Engineer: How does a nanobody cover a helical surface where greasy and aromatic side chains lie among charged ones? The target is a peptidoglycan binding-like domain-containing protein from Cyanophyceae, possibly a single domain of it.

Target sequence: MSKYFVPLKEGSTGDAVIMIQENLKYLGFYFGSINGVFCQNTKAAVIKFQKHNTIPADGVVGIATRAALVRYFWN

Starting nanobody: QVQLQESGGGLVQPGGSLRLSCAASGFTSRYSILSWVRQAPGEGREWVSSIYVRDGSTYYADSVKGRFTIARDNVKNTLYLLMDSLKSDDTAVYYCARLDFGSGGVKKSWGQGTQVTVSS

Here is the predicted structure of the unmutated complex.
């Protein structure tokens, strides 16, 4: 299994986007459909999460944002 | 209900290595996030490492980056933590943990823990 993560951003689609949407909805940052389409609503939720966690708020789900999501659930 | 059982802890000298294992019973969803979390005496729980089941991506706390490796054997349904260059600060009970996402929110499941002691 490749350990490399392809960043998710506006226009991304698929199961990885579903998982990010579910994570953000549970955390209270996302309120749209869990549809696997990274749209404006998903980007806005990512930016809010990034600002809350002092990550550069570019609306792109890279390695730092994924790490912060998992840390947030455990701390 | 998922059951998680850790093994592989023990006493080790600084600079040493250990491999922790976590056997899981039952089905692991592609939406699961598998994790190691540790607790030192008198401290709160500290997240160590996670792996996303869906894509196999791995993440580490800064305190263990470059020294610890998380891995999963999908066939055996077993999670591993390979710990190298151990320090006294790594002394803790290590818990295998799992996040499952569903319509009712996040379900956290925990193992019973395995003791790792690094003593000079």
């Amino acid at each position: 299994m490749s350990k490399y993560f392809v960043p998710l951003k506006e226009g991304s689609t698929g199961d990885a986007v579903i998982m990010i949407q579910e994570n953000l909805k549970y955390l209270g940052f996302y309120f749209g459909s869990i549809n696997g389409v990274f749209c404006q609503n998903t980007k806005a939720a990512v930016i809010k999460f990034q600002k809350h966690n002092t990550i550069p708020a570019d609306g792109v789900v890279g390695i730092a944002t994924r790490a912060a999501l998992v840390r947030y659930f455990w701390n | 209900q998922v059951q998680l059982q850790e093994s592989g802890g023990g006493l080790v000298q600084p600079g040493g290595s250990l491999r922790l294992s976590c056997a899981a019973s039952g089905f692991t969803s592609r939406y699961s996030i598998l994790s190691w979390v540790r607790q030192a005496p008198g401290e709160g729980r500290e997240w160590v490492s996670s792996i996303y089941v869906r894509d196999g991506s791995t993440y580490y706390a800064d305190s263990v980056k470059g020294r610890f490796t998380i891995a999963r054997d999908n066939v055996k349904n077993t999670l591993y933590l390979l710990m190298d260059s151990l320090k006294s600060d790594d002394t803790a009970v290590y818990y295998c943990a799992r996040l499952d996402f569903g319509s009712g929110g996040v379900k956290k499941s925990w193992g019973q823990g395995t003791q790792v002691t690094v003593s000079s």

Analyst: It has to bury the nonpolar groups while leaving the charges with water or a partner. Every structure and outcome here is a computed prediction, untested by experiment. Numbering is sequential along each chain, with no antibody scheme.

At the start, binder S35, V37, W47, A97, L99, K108 and W110 surround target W74. The binder's CDR2 loop meets target D15, M19, R66 and V70, while CDR3 covers target Y26 and F73.

Engineer: Do S50W and G56Y in CDR2, with K108M in CDR3, reduce the binder's affinity?

Analyst: Yes, predicted affinity drops. Binder S50 rests against target V70, G56 grazes target S2, and K108 hydrogen-bonds to the backbone of target F73. The mutant cannot be placed reliably. Tryptophan may crowd position 50, and methionine cannot donate lysine's hydrogen bond, but their effects are not separated.

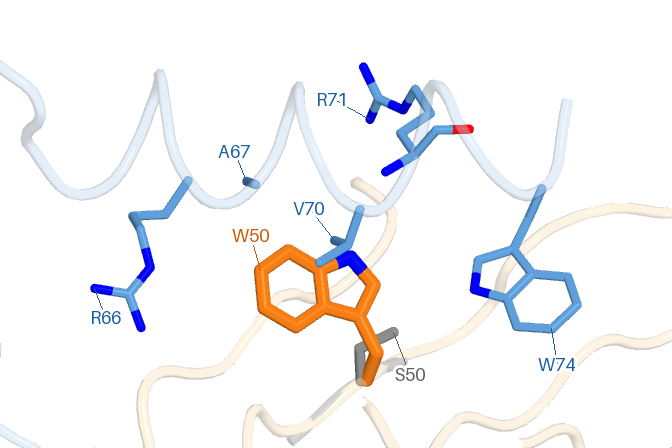
S50W is overlaid on the earlier pose near target V70, R71 and W74, with the old side chain gray, the new one orange and target residues blue. Dashes in these pictures mark polar contacts in a single prediction; the text goes by what most predictions agree on, which may be fewer bonds.

Engineer: What is the impact on binding strength of Y31N and S35P in CDR1, with S57Y in CDR2?

Analyst: Predicted strength decreases. Binder Y31 and S57 only brush the target, whereas S35 hydrogen-bonds to target W74. The new contacts are uncertain. Proline removes that hydroxyl and could distort the backbone, though any of these mutations may contribute.

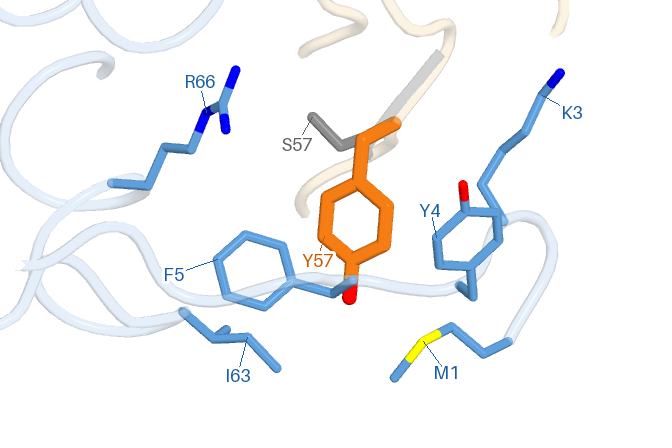
S57Y is shown with target F5, I63 and R66.

Engineer: Does the mutant with D55K in CDR2 and L99F in CDR3 hold on more tightly?

Analyst: Seemingly not; its modelled grip loosens. Binder D55 forms a salt bridge with target R66, and L99 lies against target F73 and W74. Lysine might repel the arginine, and phenylalanine might fit poorly, but there is no dependable pose to confirm either.

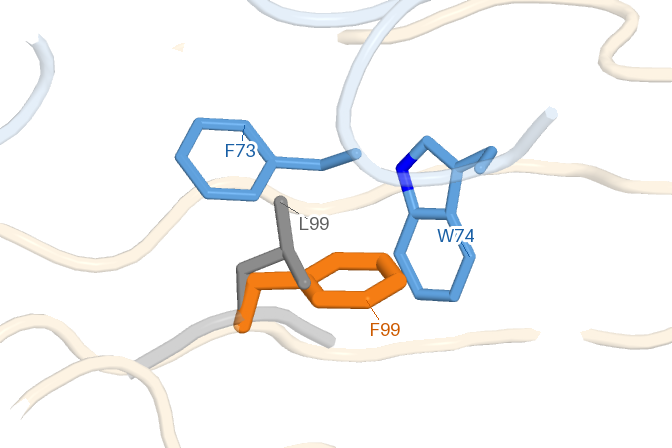
L99F is overlaid on the earlier pose beside target F73 and W74.

Engineer: Where does F101D, in CDR3, land relative to the running best?

Analyst: Below it in the predictions. Binder F101 covers target N23 and F73. The aspartate's placement is unresolved, but exchanging a ring for a small charged group probably sacrifices nonpolar packing.

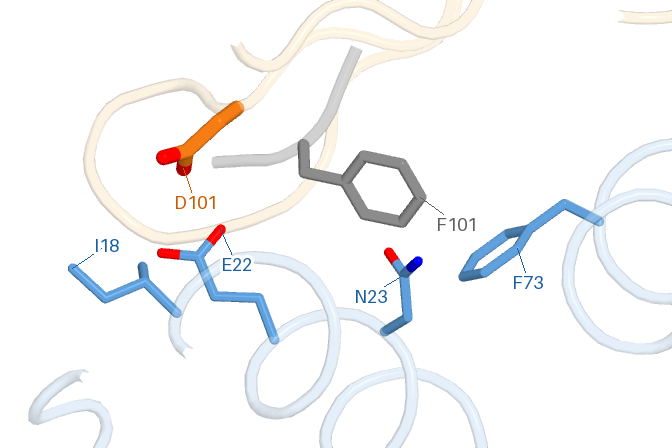
F101D is shown with target E22, N23 and F73.

Engineer: Does Y52F in CDR2, with F101W and K108L in CDR3, reduce affinity?

Analyst: Yes, computed affinity falls. Binder Y52 sits against target M19, R66 and V70. The mutant removes its hydroxyl, enlarges the ring at 101 and gives up the amine that bonds to target F73. With no trustworthy pose, the cause stays open.

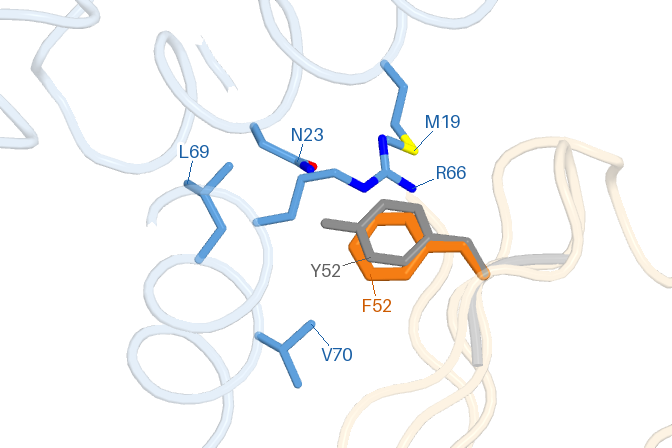
Y52F is shown among target M19, N23, R66 and V70.

Engineer: How does R98F, in CDR3, affect binding strength?

Analyst: Predicted strength is about the same. Either side chain only skims target W74, so the ring apparently finds little to bury. Elsewhere, binder F101 gains contact with target Y26, while binder Y59 leaves target I63. The mutation is not kept.

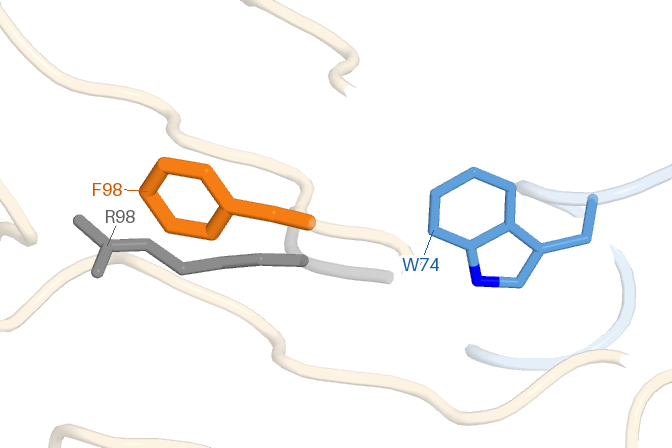
R98F is shown with target W74.

Engineer: Does Y31F in CDR1, with D55L and Y59F in CDR2, give a tighter hold?

Analyst: Seemingly not; the predicted grip stays similar. Binder Y31 is marginal here, but D55 makes a salt bridge and Y59 a hydrogen bond with target R66. Their replacements can make neither. Those bonds may be dispensable or their loss offset; the pose is too uncertain to tell.

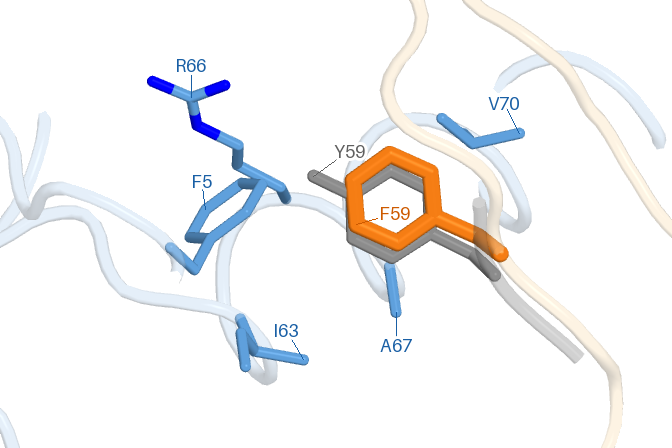
Y59F is shown with target I63, R66 and A67.

Engineer: Where does S50R, in CDR2, land against the running best?

Analyst: Below it, as modelled. The small binder serine fits against target V70, and the arginine mutant has no clear placement. A long, charged side chain probably suits this nonpolar spot poorly.

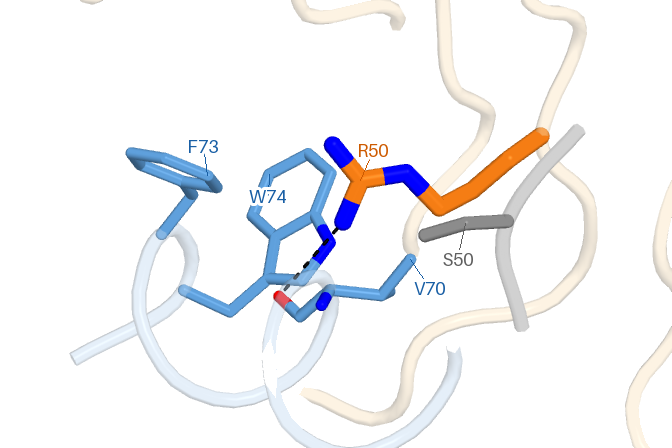
S50R is shown with target V70, F73 and W74.

Engineer: Do S32Y in CDR1, D55N in CDR2 and R98K in CDR3 reduce affinity?

Analyst: Yes, they are predicted to. Binder S32 has no lasting contact, R98 grazes target W74, and D55 pairs with target R66. Asparagine removes that charge, but so does leucine in the mutant that holds level. The new pose is unreliable, and the contacts do not explain the difference.

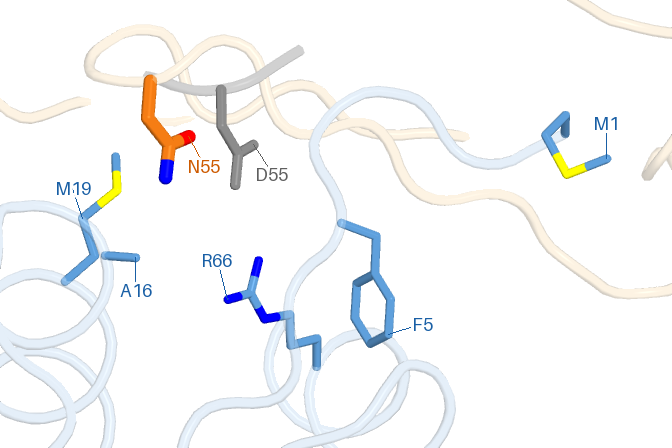
D55N is shown with target A16, M19 and R66.

Engineer: What does K108D, in CDR3, do to binding strength?

Analyst: Computed strength decreases. Binder K108 lies along target W74 and donates a hydrogen bond to the backbone of target F73. The new contacts are unresolved, but aspartate is shorter and cannot donate that bond, which plausibly accounts for the loss.

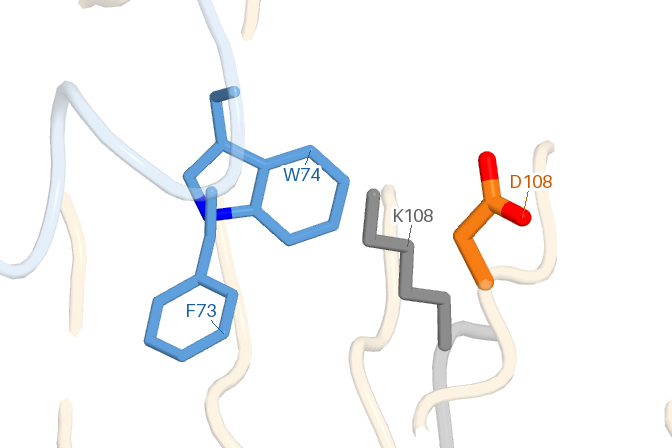
K108D is shown beside target F73 and W74.

Engineer: Does the CDR2 mutant S50L hold on more tightly?

Analyst: Seemingly not; its predicted grip loosens. Leucine should suit serine's neighbour, target V70, chemically, yet no convincing pose emerges. Since arginine also loses here, as does the mutant containing tryptophan, limited room is the likeliest shared explanation.

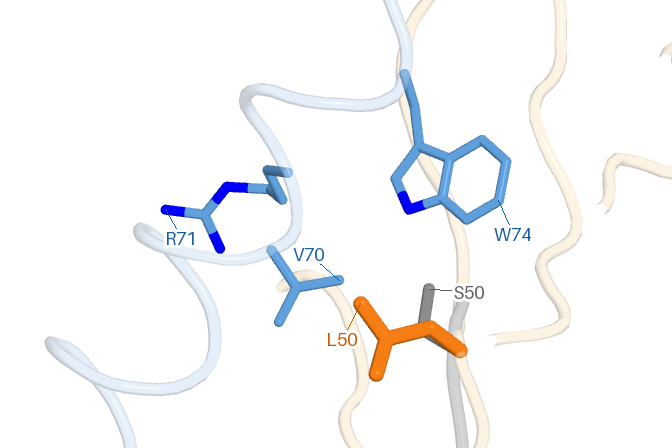
S50L is shown with target V70, R71 and W74.

Engineer: Where does S35L in CDR1, with V106F in CDR3, land?

Analyst: Below the running best, by prediction. Binder S35 hydrogen-bonds to target W74, and V106 touches target Y26 and F73. Both mutations add bulk, and leucine removes the hydroxyl. Either could disturb this aromatic patch, although the mutant's arrangement is uncertain.

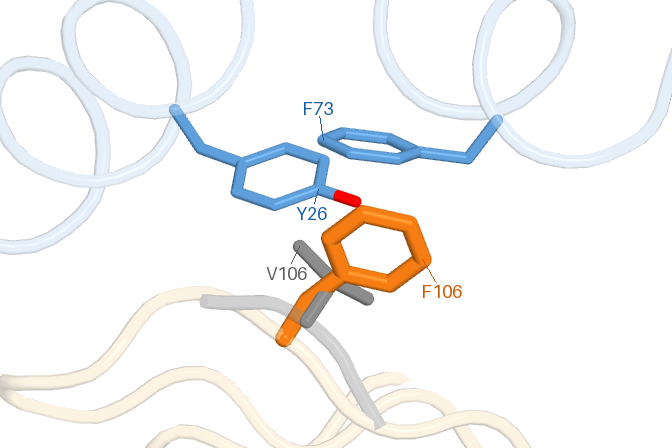
V106F is overlaid on the earlier pose beside target Y26 and F73.

Engineer: Does S32M, in CDR1, reduce affinity?

Analyst: No, predicted affinity stays about level. Binder S32 makes no persistent contact, which may explain the tolerance, though the mutant's pose is doubtful. The starting design remains the running best.

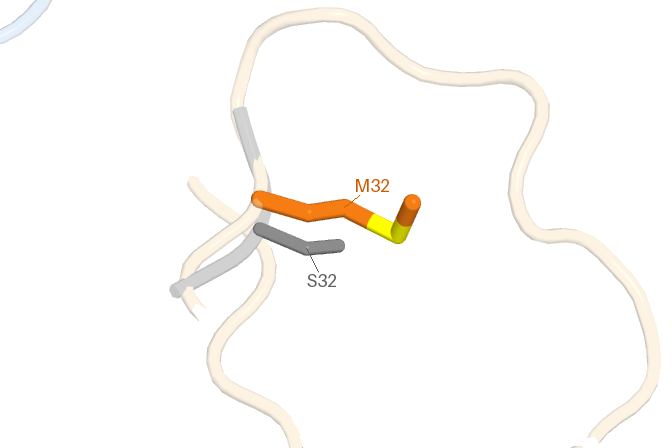
S32M is shown with no target residue near enough to draw.

Engineer: What is the impact of R54V, in CDR2, on binding strength?

Analyst: Predicted strength increases greatly, and this becomes the running best. Binder R54 lies against target D15 and M19, forming a salt bridge with D15. Valine gives up the bridge, still touches both and adds target A16. A compact nonpolar group probably fits this helix better, and an exposed salt bridge often earns little because water competes for both charges.

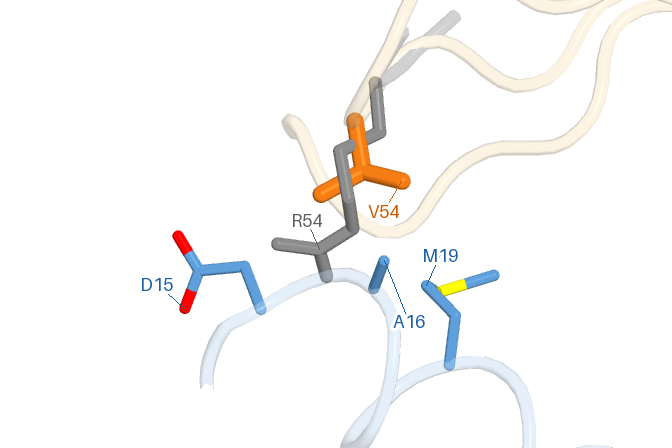
R54V is shown with target D15, A16 and M19.

Engineer: With V54 carried forward, do Y52S and Y59W in CDR2 tighten the hold?

Analyst: Seemingly not; the modelled grip loosens sharply. In the running best, binder Y52 covers target M19, R66 and V70 and hydrogen-bonds to target N23. Binder Y59 lies on target I63, R66 and A67. Serine could leave a cavity and tryptophan could crowd its neighbours, but the mutant has no reliable pose and neither mutation is isolated.

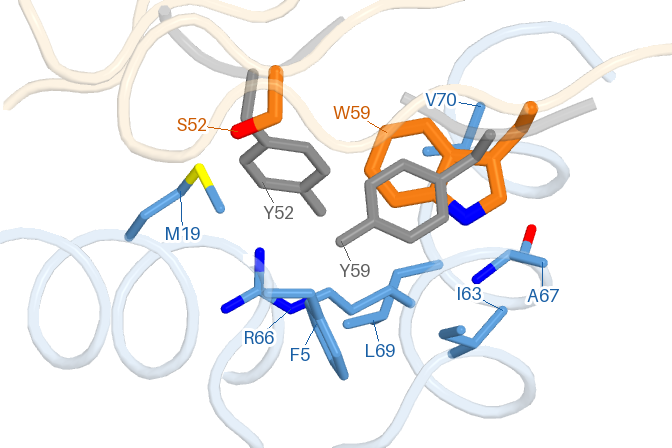
Y59W and Y52S are shown with target M19, I63, R66 and V70.

Engineer: Where does the mutant with Y31P in CDR1, S50R in CDR2 and G104V in CDR3 land?

Analyst: Far below the running best in the predictions. In that design, binder Y31 rests on target D15, I18 and M19 and hydrogen-bonds to D15, S50 meets target V70, and G104 grazes target E22. The new contacts are unclear. S50R already loses alone, while proline and valine may additionally restrict their loops.

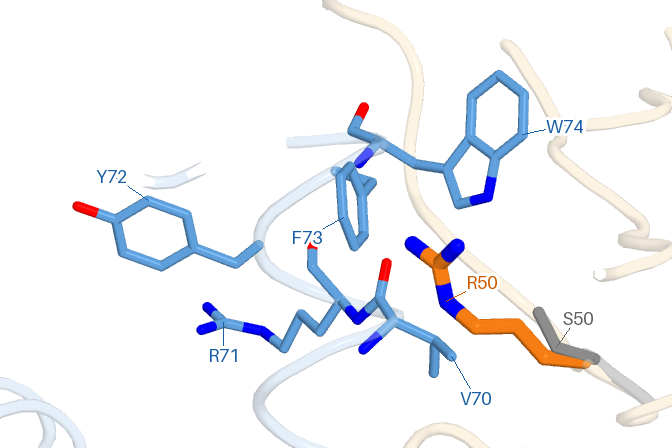
S50R is overlaid on the earlier pose near target V70, F73 and W74.

Engineer: Does T58E in CDR2, with F101Y and K108R in CDR3, reduce affinity?

Analyst: No, expected affinity is about unchanged, and the mutations are not kept. Binder position 58 trades contact with target K3 for a light touch on M1 and S2. Binder Y101 hydrogen-bonds to target N23 but loses phenylalanine's packing against target M19 and F73. Binder R108 bonds to target Y26 instead of the F73 backbone and lies against F73 and W74. Meanwhile, binder V106 gains target F73, and binder Y52 loses its bond to target N23. Gains and losses appear to cancel.

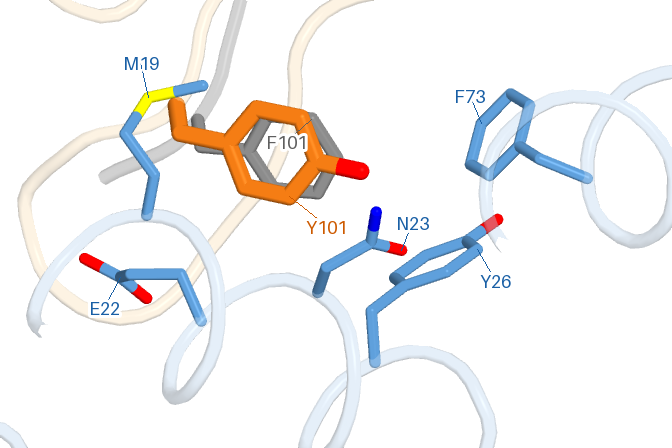
F101Y is shown with target M19, E22, N23 and F73.

Engineer: How do R30E and Y31F in CDR1, with G105R in CDR3, affect binding strength?

Analyst: Predicted strength increases, and all three join the running best. Binder F31 keeps the ring's contacts with target D15, I18 and M19, without the hydrogen bond. Binder R105 brushes target E22, where glycine had no stable contact, and the backbone of binder S103 gains a hydrogen bond to that glutamate. However, R30E replaces a salt bridge to target D15 with neighbouring negative charges. The backbone bond may help outweigh that cost, but no single mutation can take the credit.

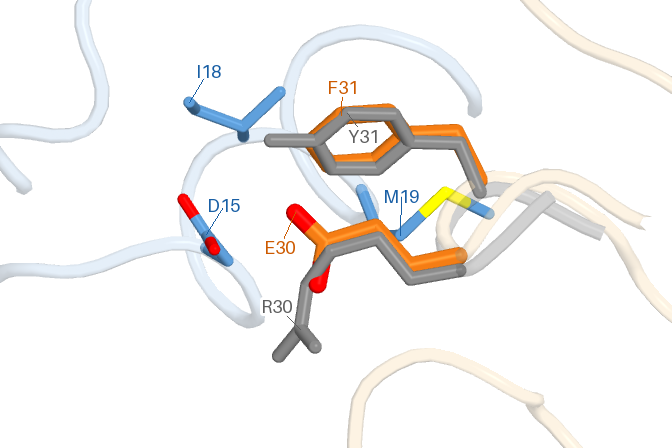
Y31F and R30E are shown with target D15, I18 and M19.

Engineer: Does adding D100S and G102S in CDR3 make it hold on more tightly?

Analyst: Seemingly yes; the predicted grip tightens, and both are kept. Binder position 100 has no lasting target contact before or after, and 102 only skims target E22 either way. Binder I33 even loses target V70, and binder Y59 its hydrogen bond to target R66. The contacts do not explain the gain; altered loop shape or charge is only a possibility.

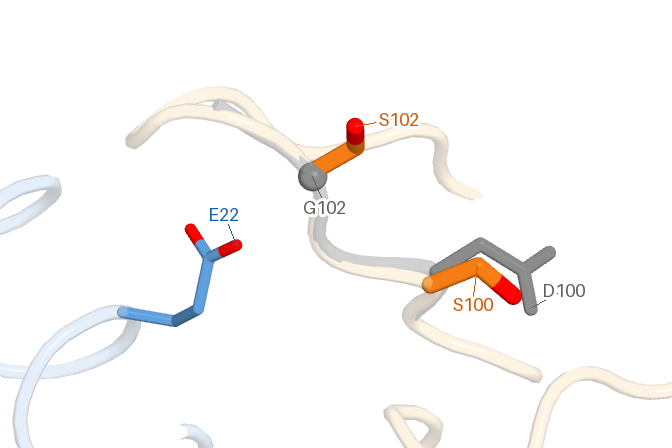
G102S and D100S are shown with target E22.

Engineer: Which design is best overall?

Analyst: The one carrying R30E, Y31F, R54V, D100S, G102S and G105R. It is predicted to be far better than the start, with moderate confidence in its interface.

Final sequence: QVQLQESGGGLVQPGGSLRLSCAASGFTSEFSILSWVRQAPGEGREWVSSIYVVDGSTYYADSVKGRFTIARDNVKNTLYLLMDSLKSDDTAVYYCARLSFSSGRVKKSWGQGTQVTVSS

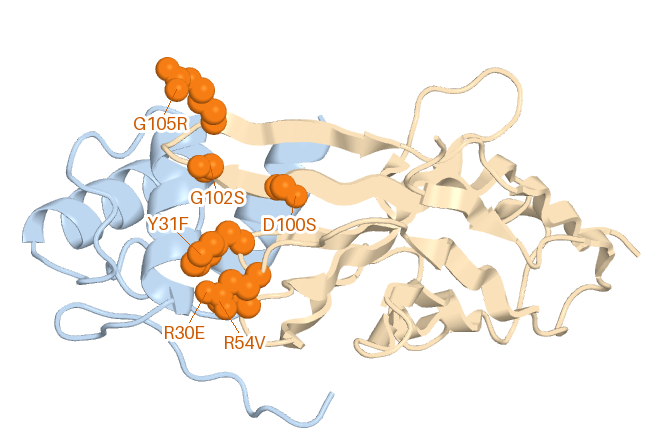
The final complex shows the target in pale blue and the binder in pale orange, with side chains that differ from the start as orange spheres.

Engineer: What does this target want from a binder?

Analyst: The predictions favor nonpolar cover over target M19, V70, F73 and W74, with side chains sized to fit. The clearest gain is compact valine at binder 54, against target A16 and M19. The best design also has aromatic rings at binder 31, 52, 59 and 101, although only 101 is mutated alone.

Around target W74, it retains the small hydrogen-bonding binder S35 and nonpolar V37, W47, A97, L99 and W110; most of these are supported by contacts alone. Binder 50 appears to need a small side chain, and 108 a long hydrogen-bond donor, though K108 is not among the final design's main contacts. At the polar edge, the backbone of binder S103 and G104 bonds to target E22, while binder D55 and S57 meet target R66.

The predictions disfavor bulk at binder 50, aspartate at 101 or 108, and the combinations that replace S35 or strip the ring from 52. They give little reason to preserve every salt bridge, and they support the mutations kept at 30, 31, 100, 102 and 105 only as groups.